A protein surface that mixes exposed backbone, greasy side chains and charges poses a chemical problem: a binder must replace the water it displaces with suitable partners for all three. The site here, on a RelE/ParE family toxin of a type II toxin-antitoxin system from Prevotella, spanned strand, helix and loop. All complexes were modelled, and all binding outcomes were predicted from those models rather than measured.

Target sequence: MARLIEFSRRSTGQLQKILTFYDERNGSDNYSRHFLKCLLEDVHRIAQTPTASSPSTRSDVRFFYLMGFTIIFRYNSKRVIVLSIRSSARKPLKIYQIK

Starting 94-residue minibinder: MLRERVAAFLRETFPDAEVEVLRGKVPPSFILRSPAGQLVLEFFREDDEDVASIVADGDILLAFRFEISDDDSDEELKRKVGFQVRLSLEALAQ

A model of the two together, with the target as the first chain:
């Protein structure tokens, strides 16, 4: 059925930092709520069709781009686990690089 | 206990929500019920660290994991838990 969408400790912390950064810079939560909405919509779509994303160096780890961030996740038949959310301007970690 | 500290904070911070502590459960857990939906909070150990999981059960089943500790000050605990509960409730409202 539908996969559970899980954010790891790492990605949850990264998300918290991103949303807090937008709230503090903008003096409101409008942009951070927009980012969260877009993120959840994308992850929901990926949970239905995980292969509609870009592959990485590991067969079970994939990624996609959203609003200047790279969202790295893995999946199985029951779950999509968001592993990392990081700025796309930074180089990827070696384990997530595309071969 | 960390669970009781969190429940007390949530009752104080979200007075419109009902907080139920689930006694005798493993892992220790409680439920926050609001008009937007239900959150289940669980406390466990992972990689030798204390971790909380918030599961938001709505149109999409979402889980967030974050670090939490009895060593956290009340301010740190309120920041960590308050943010994650707000995030989870906003996700349910989507």
């Amino acid at each position: 059925m539908a996969r559970l969408i899980e954010f790891s400790r790492r990605s949850t912390g990264q998300l918290q930092k991103i949303l807090t950064f937008y709230d503090e810079r903008n003096g409101s939560d409008n942009y951070s709520r927009h980012f969260l909405k877009c993120l959840l919509e994308d992850v929901h779509r990926i949970a239905q069709t995980p292969t509609a994303s870009s592959p990485s160096t590991r067969s079970d780890v994939r990624f996609f781009y959203l609003m200047g961030f790279t969202i790295i996740f893995r999946y199985n038949s029951k779950r999509v686990i968001v592993l990392s959310i990081r700025s796309s301007a930074r180089k990827p970690l070696k384990i997530y690089q595309i071969k | 206990m960390l669970r009781e500290r969190v429940a007390a904070f949530l009752r104080e911070t979200f007075p419109d929500a009902e907080v139920e502590v689930l006694r005798g459960k493993v892992p220790p857990s409680f439920i926050l019920r609001s008009p937007a939906g239900q959150l289940v909070l669980e406390f466990f150990r992972e990689d030798d660290e204390d971790v909380a999981s918030i599961v938001a059960d709505g149109d999409i089943l979402l889980a967030f994991r974050f670090e939490i500790s009895d060593d956290d000050s009340d301010e740190e605990l309120k920041r960590k838990v308050g943010f994650q509960v707000r995030l989870s409730l906003e996700a349910l409202a989507q």

The binder's fourth strand paired with the backbone of target Ile5 and Phe7, an acidic binder loop met target Arg9, and the binder's second helix lay against the target's helical surface. Each mutant was built on, and compared with, the best design so far, called the reference.

The first mutation changed binder leucine 87 to glutamate, at a helix position that rested on target Leu36. The complex was predicted to form far less readily. No reliable binding arrangement emerged, plausibly because a carboxylate is costly to strip of water beside a hydrocarbon.

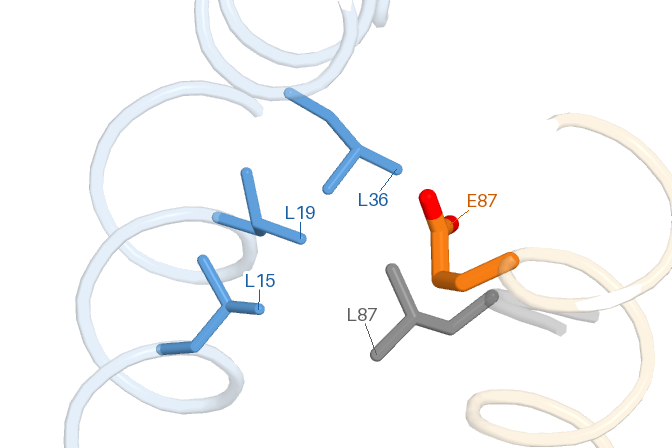
Leucine 87 to glutamate near target Leu15, Leu19 and Leu36, with the old side chain gray, the new one orange and target residues blue. Dashes in these pictures mark polar contacts in a single prediction; the text goes by what most predictions agree on, which may be fewer bonds.

Next came arginine 65 to glycine. This strand arginine had lain against target Glu6 and Arg9, formed a salt bridge with Glu6, and hydrogen-bonded to target Phe7 and Thr12. Predicted binding was much weaker, and the model could not place the binder with confidence. Glycine removes the side chain and loosens the backbone, and either effect could have undermined the strand.

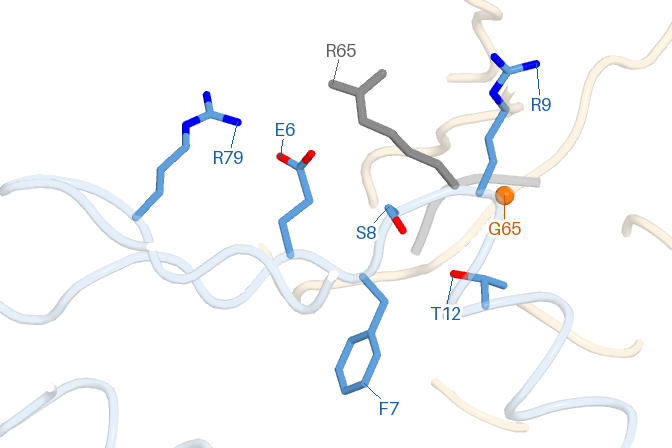
Arginine 65 to glycine, laid onto the earlier pose, with target Glu6, Phe7, Ser8, Arg9, Thr12 and Arg79.

Isoleucine 60 to serine altered a loop residue in contact with target Ile5 and His44. The mutation spared predicted affinity. Serine hydrogen-bonded to His44, perhaps making up for the lost packing.

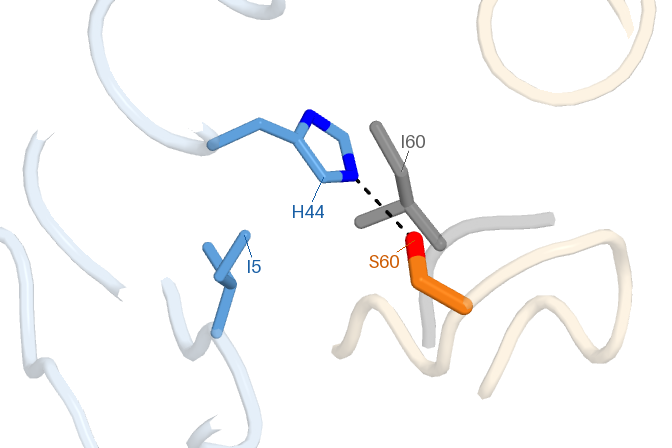
Isoleucine 60 to serine beside target Ile5 and His44.

Leucine 61 to arginine replaced a residue that touched target Leu4 and paired with the backbone of target Ile5. Computed affinity went up, and this mutant became the reference. Arginine still lay on Leu4, though the backbone bond dropped out. Binder Leu87 reached target Leu19, while binder Glu46 and Asp47 lost their salt bridges to target Arg9. These contacts did not clearly explain the gain.

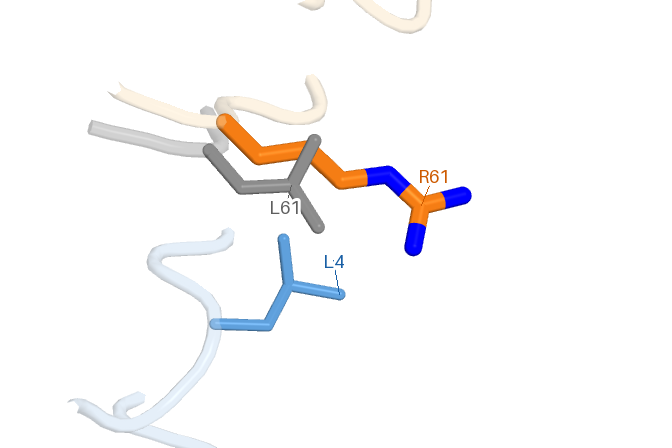
Leucine 61 to arginine beside target Leu4.

Phenylalanine 83 to tyrosine added a hydroxyl to a ring resting on target Gln16 and Leu19. The mutant was expected to surpass the reference, and it was carried forward. Tyrosine stayed against Gln16, and salt bridges returned at target Arg9 and Glu6. A polar tip may have suited this partly polar stretch of target helix.

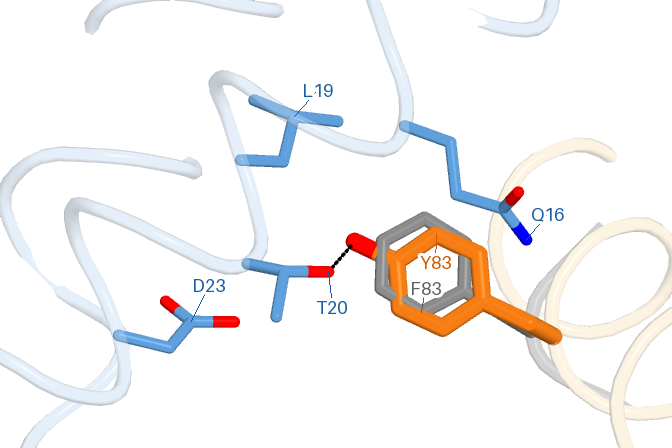
Phenylalanine 83 to tyrosine among target Gln16, Leu19, Thr20 and Asp23.

Glutamate 49 to tryptophan changed a loop residue salt-bridged to target Arg9. It rendered the modelled binder far less sticky. Tryptophan found no lasting partner, and binder Glu46 and Asp47 also let go of Arg9. The bulky ring probably disturbed the loop while offering nothing in place of the charge.

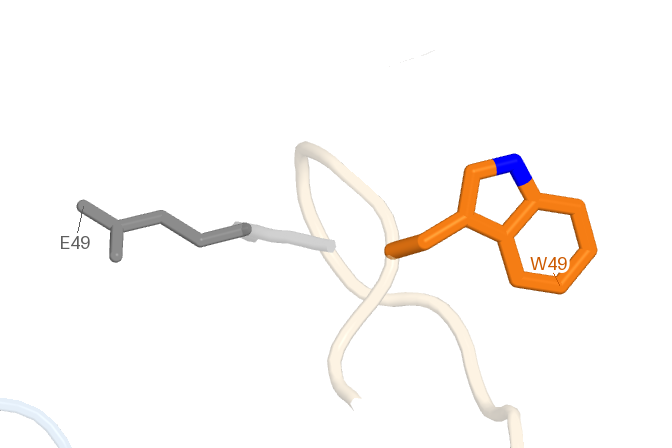
Glutamate 49 to tryptophan, with the old binder laid onto the new pose and no target residue near enough to draw.

Leucine 62 to glutamine altered a strand residue nestled against target Ile5 and Leu40. The complex was predicted to form much less readily. Glutamine kept Ile5 but lost Leu40, and its neighbours Ala63 and Phe64 lost packing on target Glu6 and Thr12. An amide was probably ill suited to this greasy patch, and new hydrogen bonds from the binder's helix did not compensate.

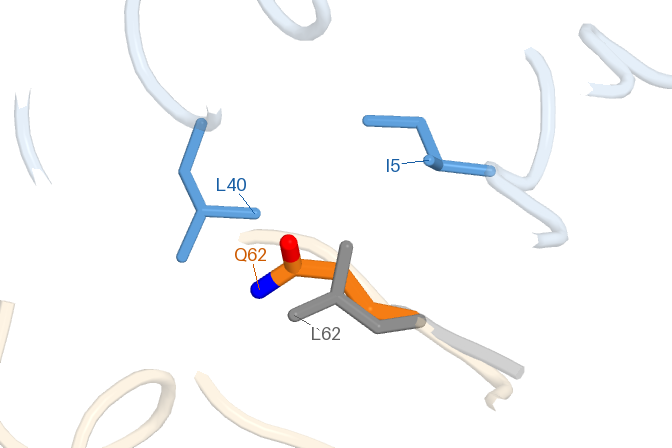
Leucine 62 to glutamine beside target Ile5 and Leu40.

Valine 55 to leucine lengthened a loop residue with no consistent target contact. Predicted binding was stronger, making this the reference. Leucine only grazed target Leu4, but the binder shifted position. The salt bridges from binder Glu46, Asp47 and Glu49 to target Arg9 gave way to packing by Phe44 and backbone hydrogen bonds from Arg45 and Glu46. The benefit probably came from this rearrangement.

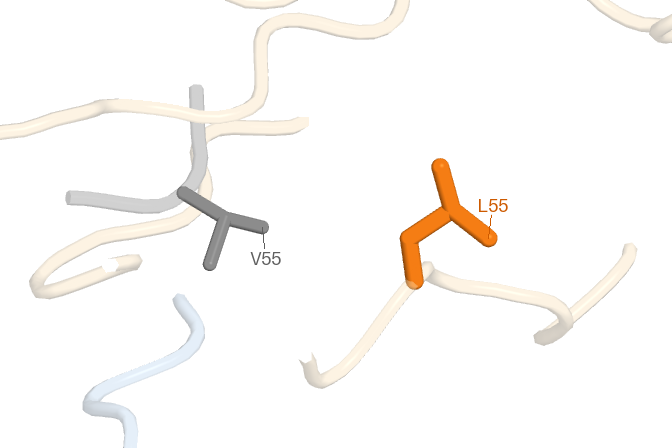
Valine 55 to leucine, with the old binder laid onto the new pose and no target residue near enough to draw.

One mutant combined isoleucine 54 to valine, isoleucine 60 to valine, arginine 61 to proline and alanine 63 to glycine. The isoleucines had brushed target Arg79 and Leu4, respectively. Arg61 and Ala63 had paired with the target backbone, and Ala63 also touched target Glu6. Together the mutations severely compromised predicted affinity. Strand pairing survived, but the binder shifted, Gly63 lost Glu6, and the loop reverted to salt bridges with target Arg9. No single mutation could be blamed.

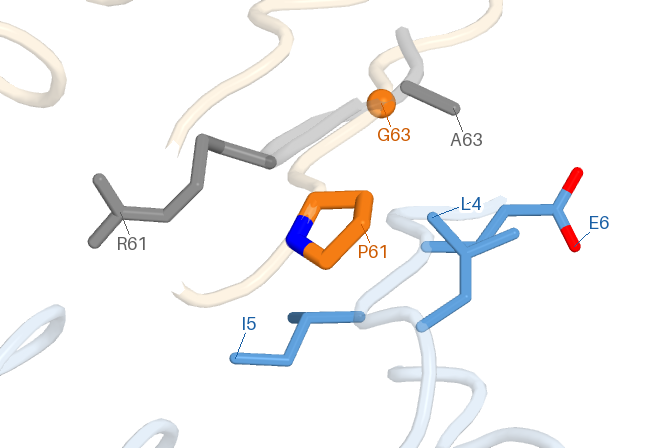
Alanine 63 to glycine and arginine 61 to proline, with target Leu4, Ile5 and Glu6.

Glutamate 46 to lysine reversed the charge of a residue whose backbone bonded to target Arg9. Computed affinity stayed about level, and the reference was retained. Lysine made the same bond, suggesting that the main chain was what counted here in this arrangement.

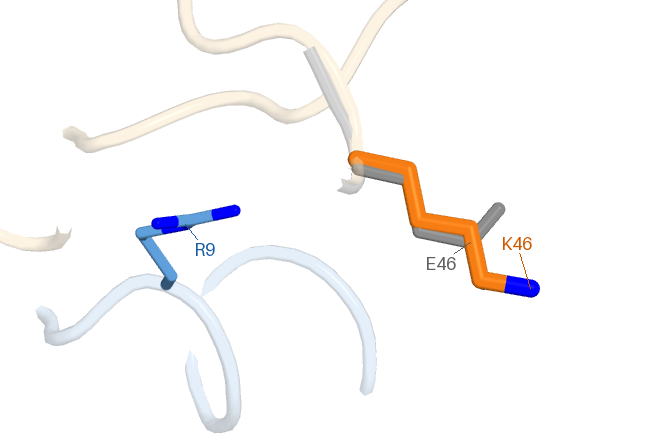
Glutamate 46 to lysine beside target Arg9.

Arginine 65 to glutamine changed a residue now lying along target Glu6, Ser8 and Arg9, with a salt bridge to Glu6 and a backbone bond to target Thr12. The mutant was expected to roughly equal the reference. Glutamine kept Ser8, Arg9 and Thr12 and bonded to the backbones of target Phe7 and Arg9, while binder Ser53 took up Glu6. Set beside the glycine result, this suggested that a substantial side chain mattered more than its charge.

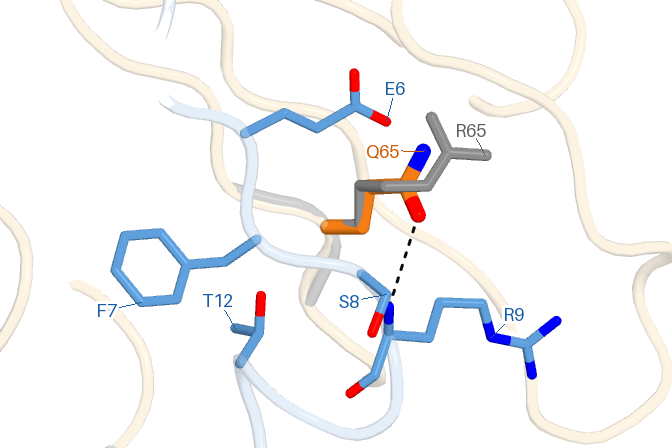
Arginine 65 to glutamine with target Glu6, Phe7, Ser8, Arg9 and Thr12.

Tyrosine 83 to lysine replaced a ring that by now hydrogen-bonded to target Asp23 and rested on it and target Asp29. The modelled binder was about as sticky as before. Lysine formed a salt bridge with Asp23. Both side chains can donate a hydrogen bond to a carboxylate, which phenylalanine cannot, and this may be why they fared alike.

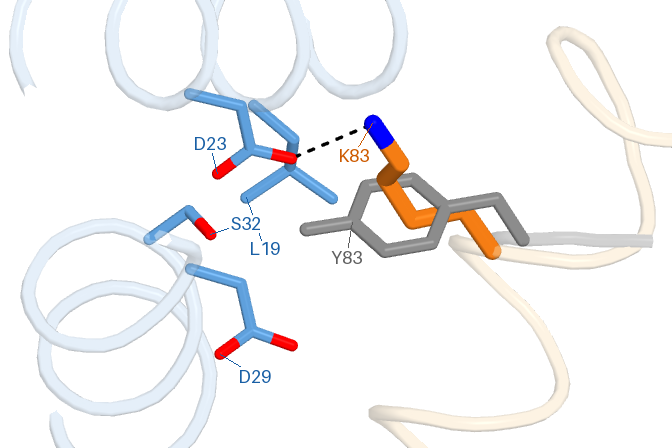
Tyrosine 83 to lysine among target Leu19, Asp23, Asp29 and Ser32.

Leucine 55 to isoleucine exchanged isomers at a position that only skimmed target Leu4. The complex was predicted to form less readily. Isoleucine held no regular contact, and the loop traded its packing and backbone bonds at target Arg9 for the old salt bridges. Like valine, isoleucine branches next to the backbone, which may have favored that earlier arrangement.

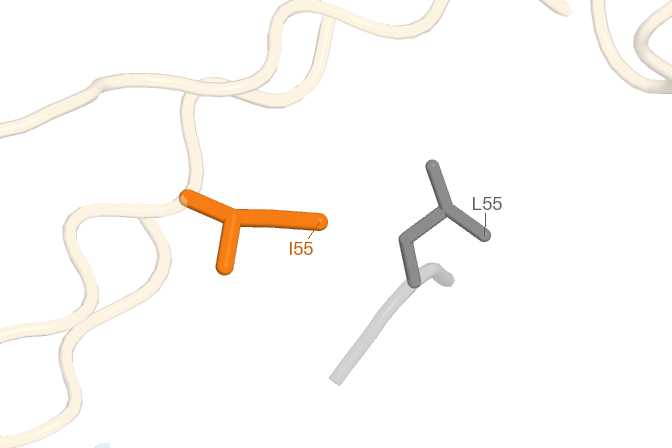
Leucine 55 to isoleucine, with the old binder laid onto the new pose and no target residue near enough to draw.

Arginine 61 to glutamine altered a residue whose only contact was now backbone pairing with target Ile5. Predicted binding was essentially the same. Glutamine preserved the pairing, so the earlier gain over leucine may have reflected polarity more than positive charge.

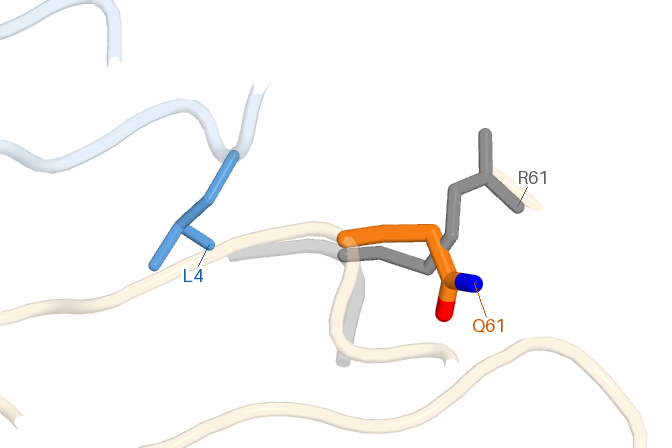
Arginine 61 to glutamine beside target Leu4.

Another mutant combined methionine 1 to serine, valine 40 to leucine, isoleucine 54 to valine and serine 88 to threonine. Met1 and Val40 had no stable target contacts, while Ile54 grazed target Arg79 and Ser88 grazed target Leu36. The set boosted predicted affinity and became the reference. Thr88 lightly touched target Leu40 as well as Leu36. Binder Ser53 bonded to target Glu6, Arg65 paired with target Phe7, and Gln94 reached target Lys37. The credit could not be divided among the four.

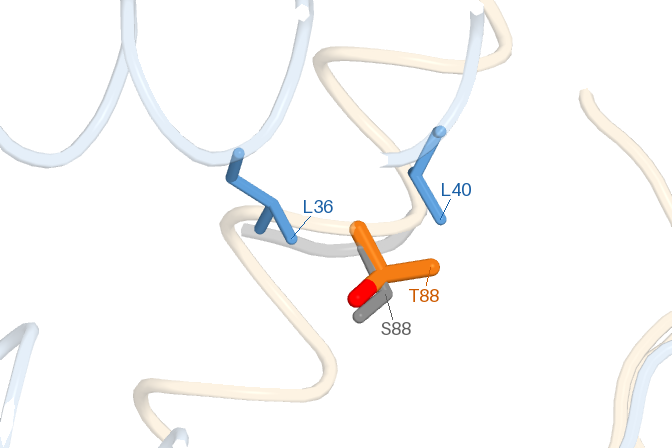
Serine 88 to threonine beside target Leu36 and Leu40.

Leucine 55 to valine restored the starting residue where leucine now leaned on target Lys78 and Arg79. Computed affinity fell sharply. Valine lost those contacts, and binder Phe44, Arg45 and Glu46 released target Arg9 as Glu49 and Val51 returned to it. Leucine's reach and branching again appeared to support the loop's newer arrangement.

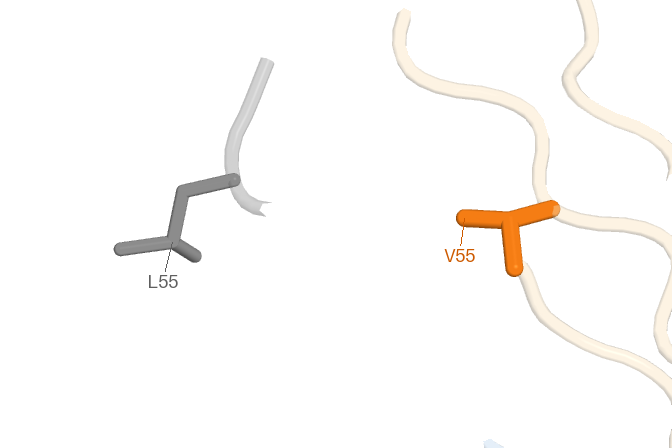
Leucine 55 to valine, with the old binder laid onto the new pose and no target residue near enough to draw.

Phenylalanine 64 to tyrosine modified a strand residue seated on target Phe7 and Thr12. The mutant was expected to roughly match the reference, which was kept. Tyrosine retained both contacts and added target Leu15, but binder residues 61 and 65 lost backbone bonds to the target strand, so gains and losses may have cancelled.

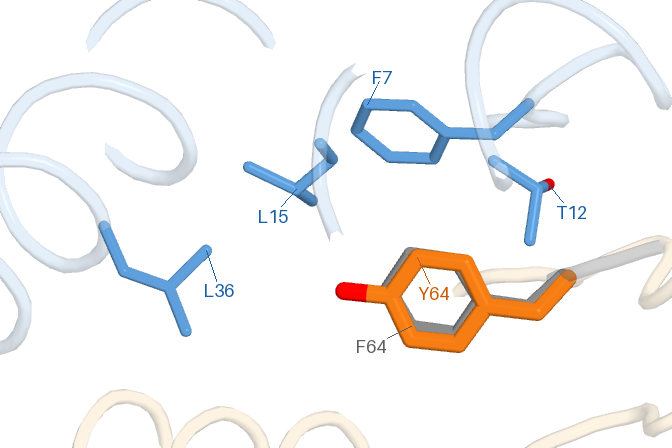
Phenylalanine 64 to tyrosine among target Phe7, Thr12, Leu15 and Leu36.

Phenylalanine 44 to tryptophan, aspartate 48 to glutamate, phenylalanine 64 to histidine and alanine 91 to arginine were introduced together. Phe44 and the Asp48 backbone had held target Arg9, Phe64 had touched target Phe7 and Thr12, and Ala91 had lain against target Lys37. The modelled binder became far less sticky and had no dependable placement. A more polar ring at 64 or a positive charge facing Lys37 could have contributed, but no mutation was tested alone.

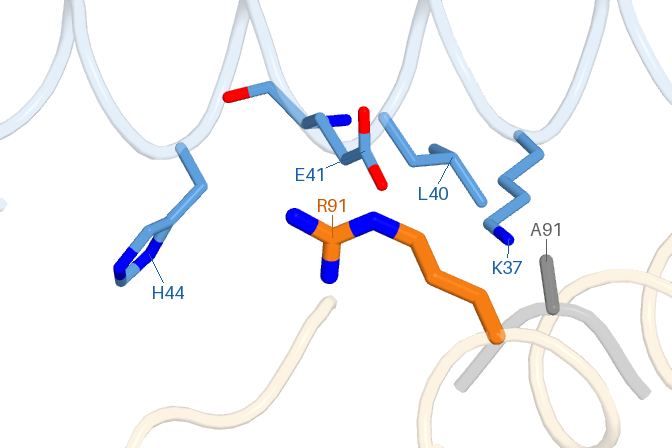
Alanine 91 to arginine near target Lys37, Leu40, Glu41 and His44.

The best design overall carried methionine 1 to serine, valine 40 to leucine, isoleucine 54 to valine, valine 55 to leucine, leucine 61 to arginine, phenylalanine 83 to tyrosine and serine 88 to threonine. It had a confidently modelled interface and was predicted to bind far better than the start.

Final sequence: SLRERVAAFLRETFPDAEVEVLRGKVPPSFILRSPAGQLLLEFFREDDEDVASVLADGDIRLAFRFEISDDDSDEELKRKVGYQVRLTLEALAQ

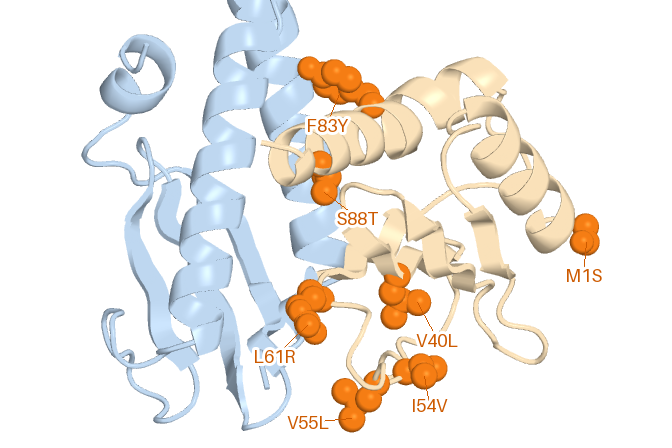
The whole final complex, with the target pale blue, the binder pale orange and side chains that differ from the start as orange spheres.

The predictions favored a binder strand paired with target Ile5 and Phe7, with leucine at 62 covering target Ile5 and Leu40, phenylalanine or tyrosine at 64 against target Phe7 and Thr12, and long polar side chains at 61 and 65. They favored leucine at 55, which accompanied a loop holding target Arg9 through Phe44 and backbone hydrogen bonds. On the binder's helix, they favored a hydrogen-bond donor at 83 facing target Asp23, and leucine over glutamate at 87. They argued against glutamine at 62, glycine at 65, valine or isoleucine at 55 and, at least while the loop relied on its salt bridges, tryptophan at 49.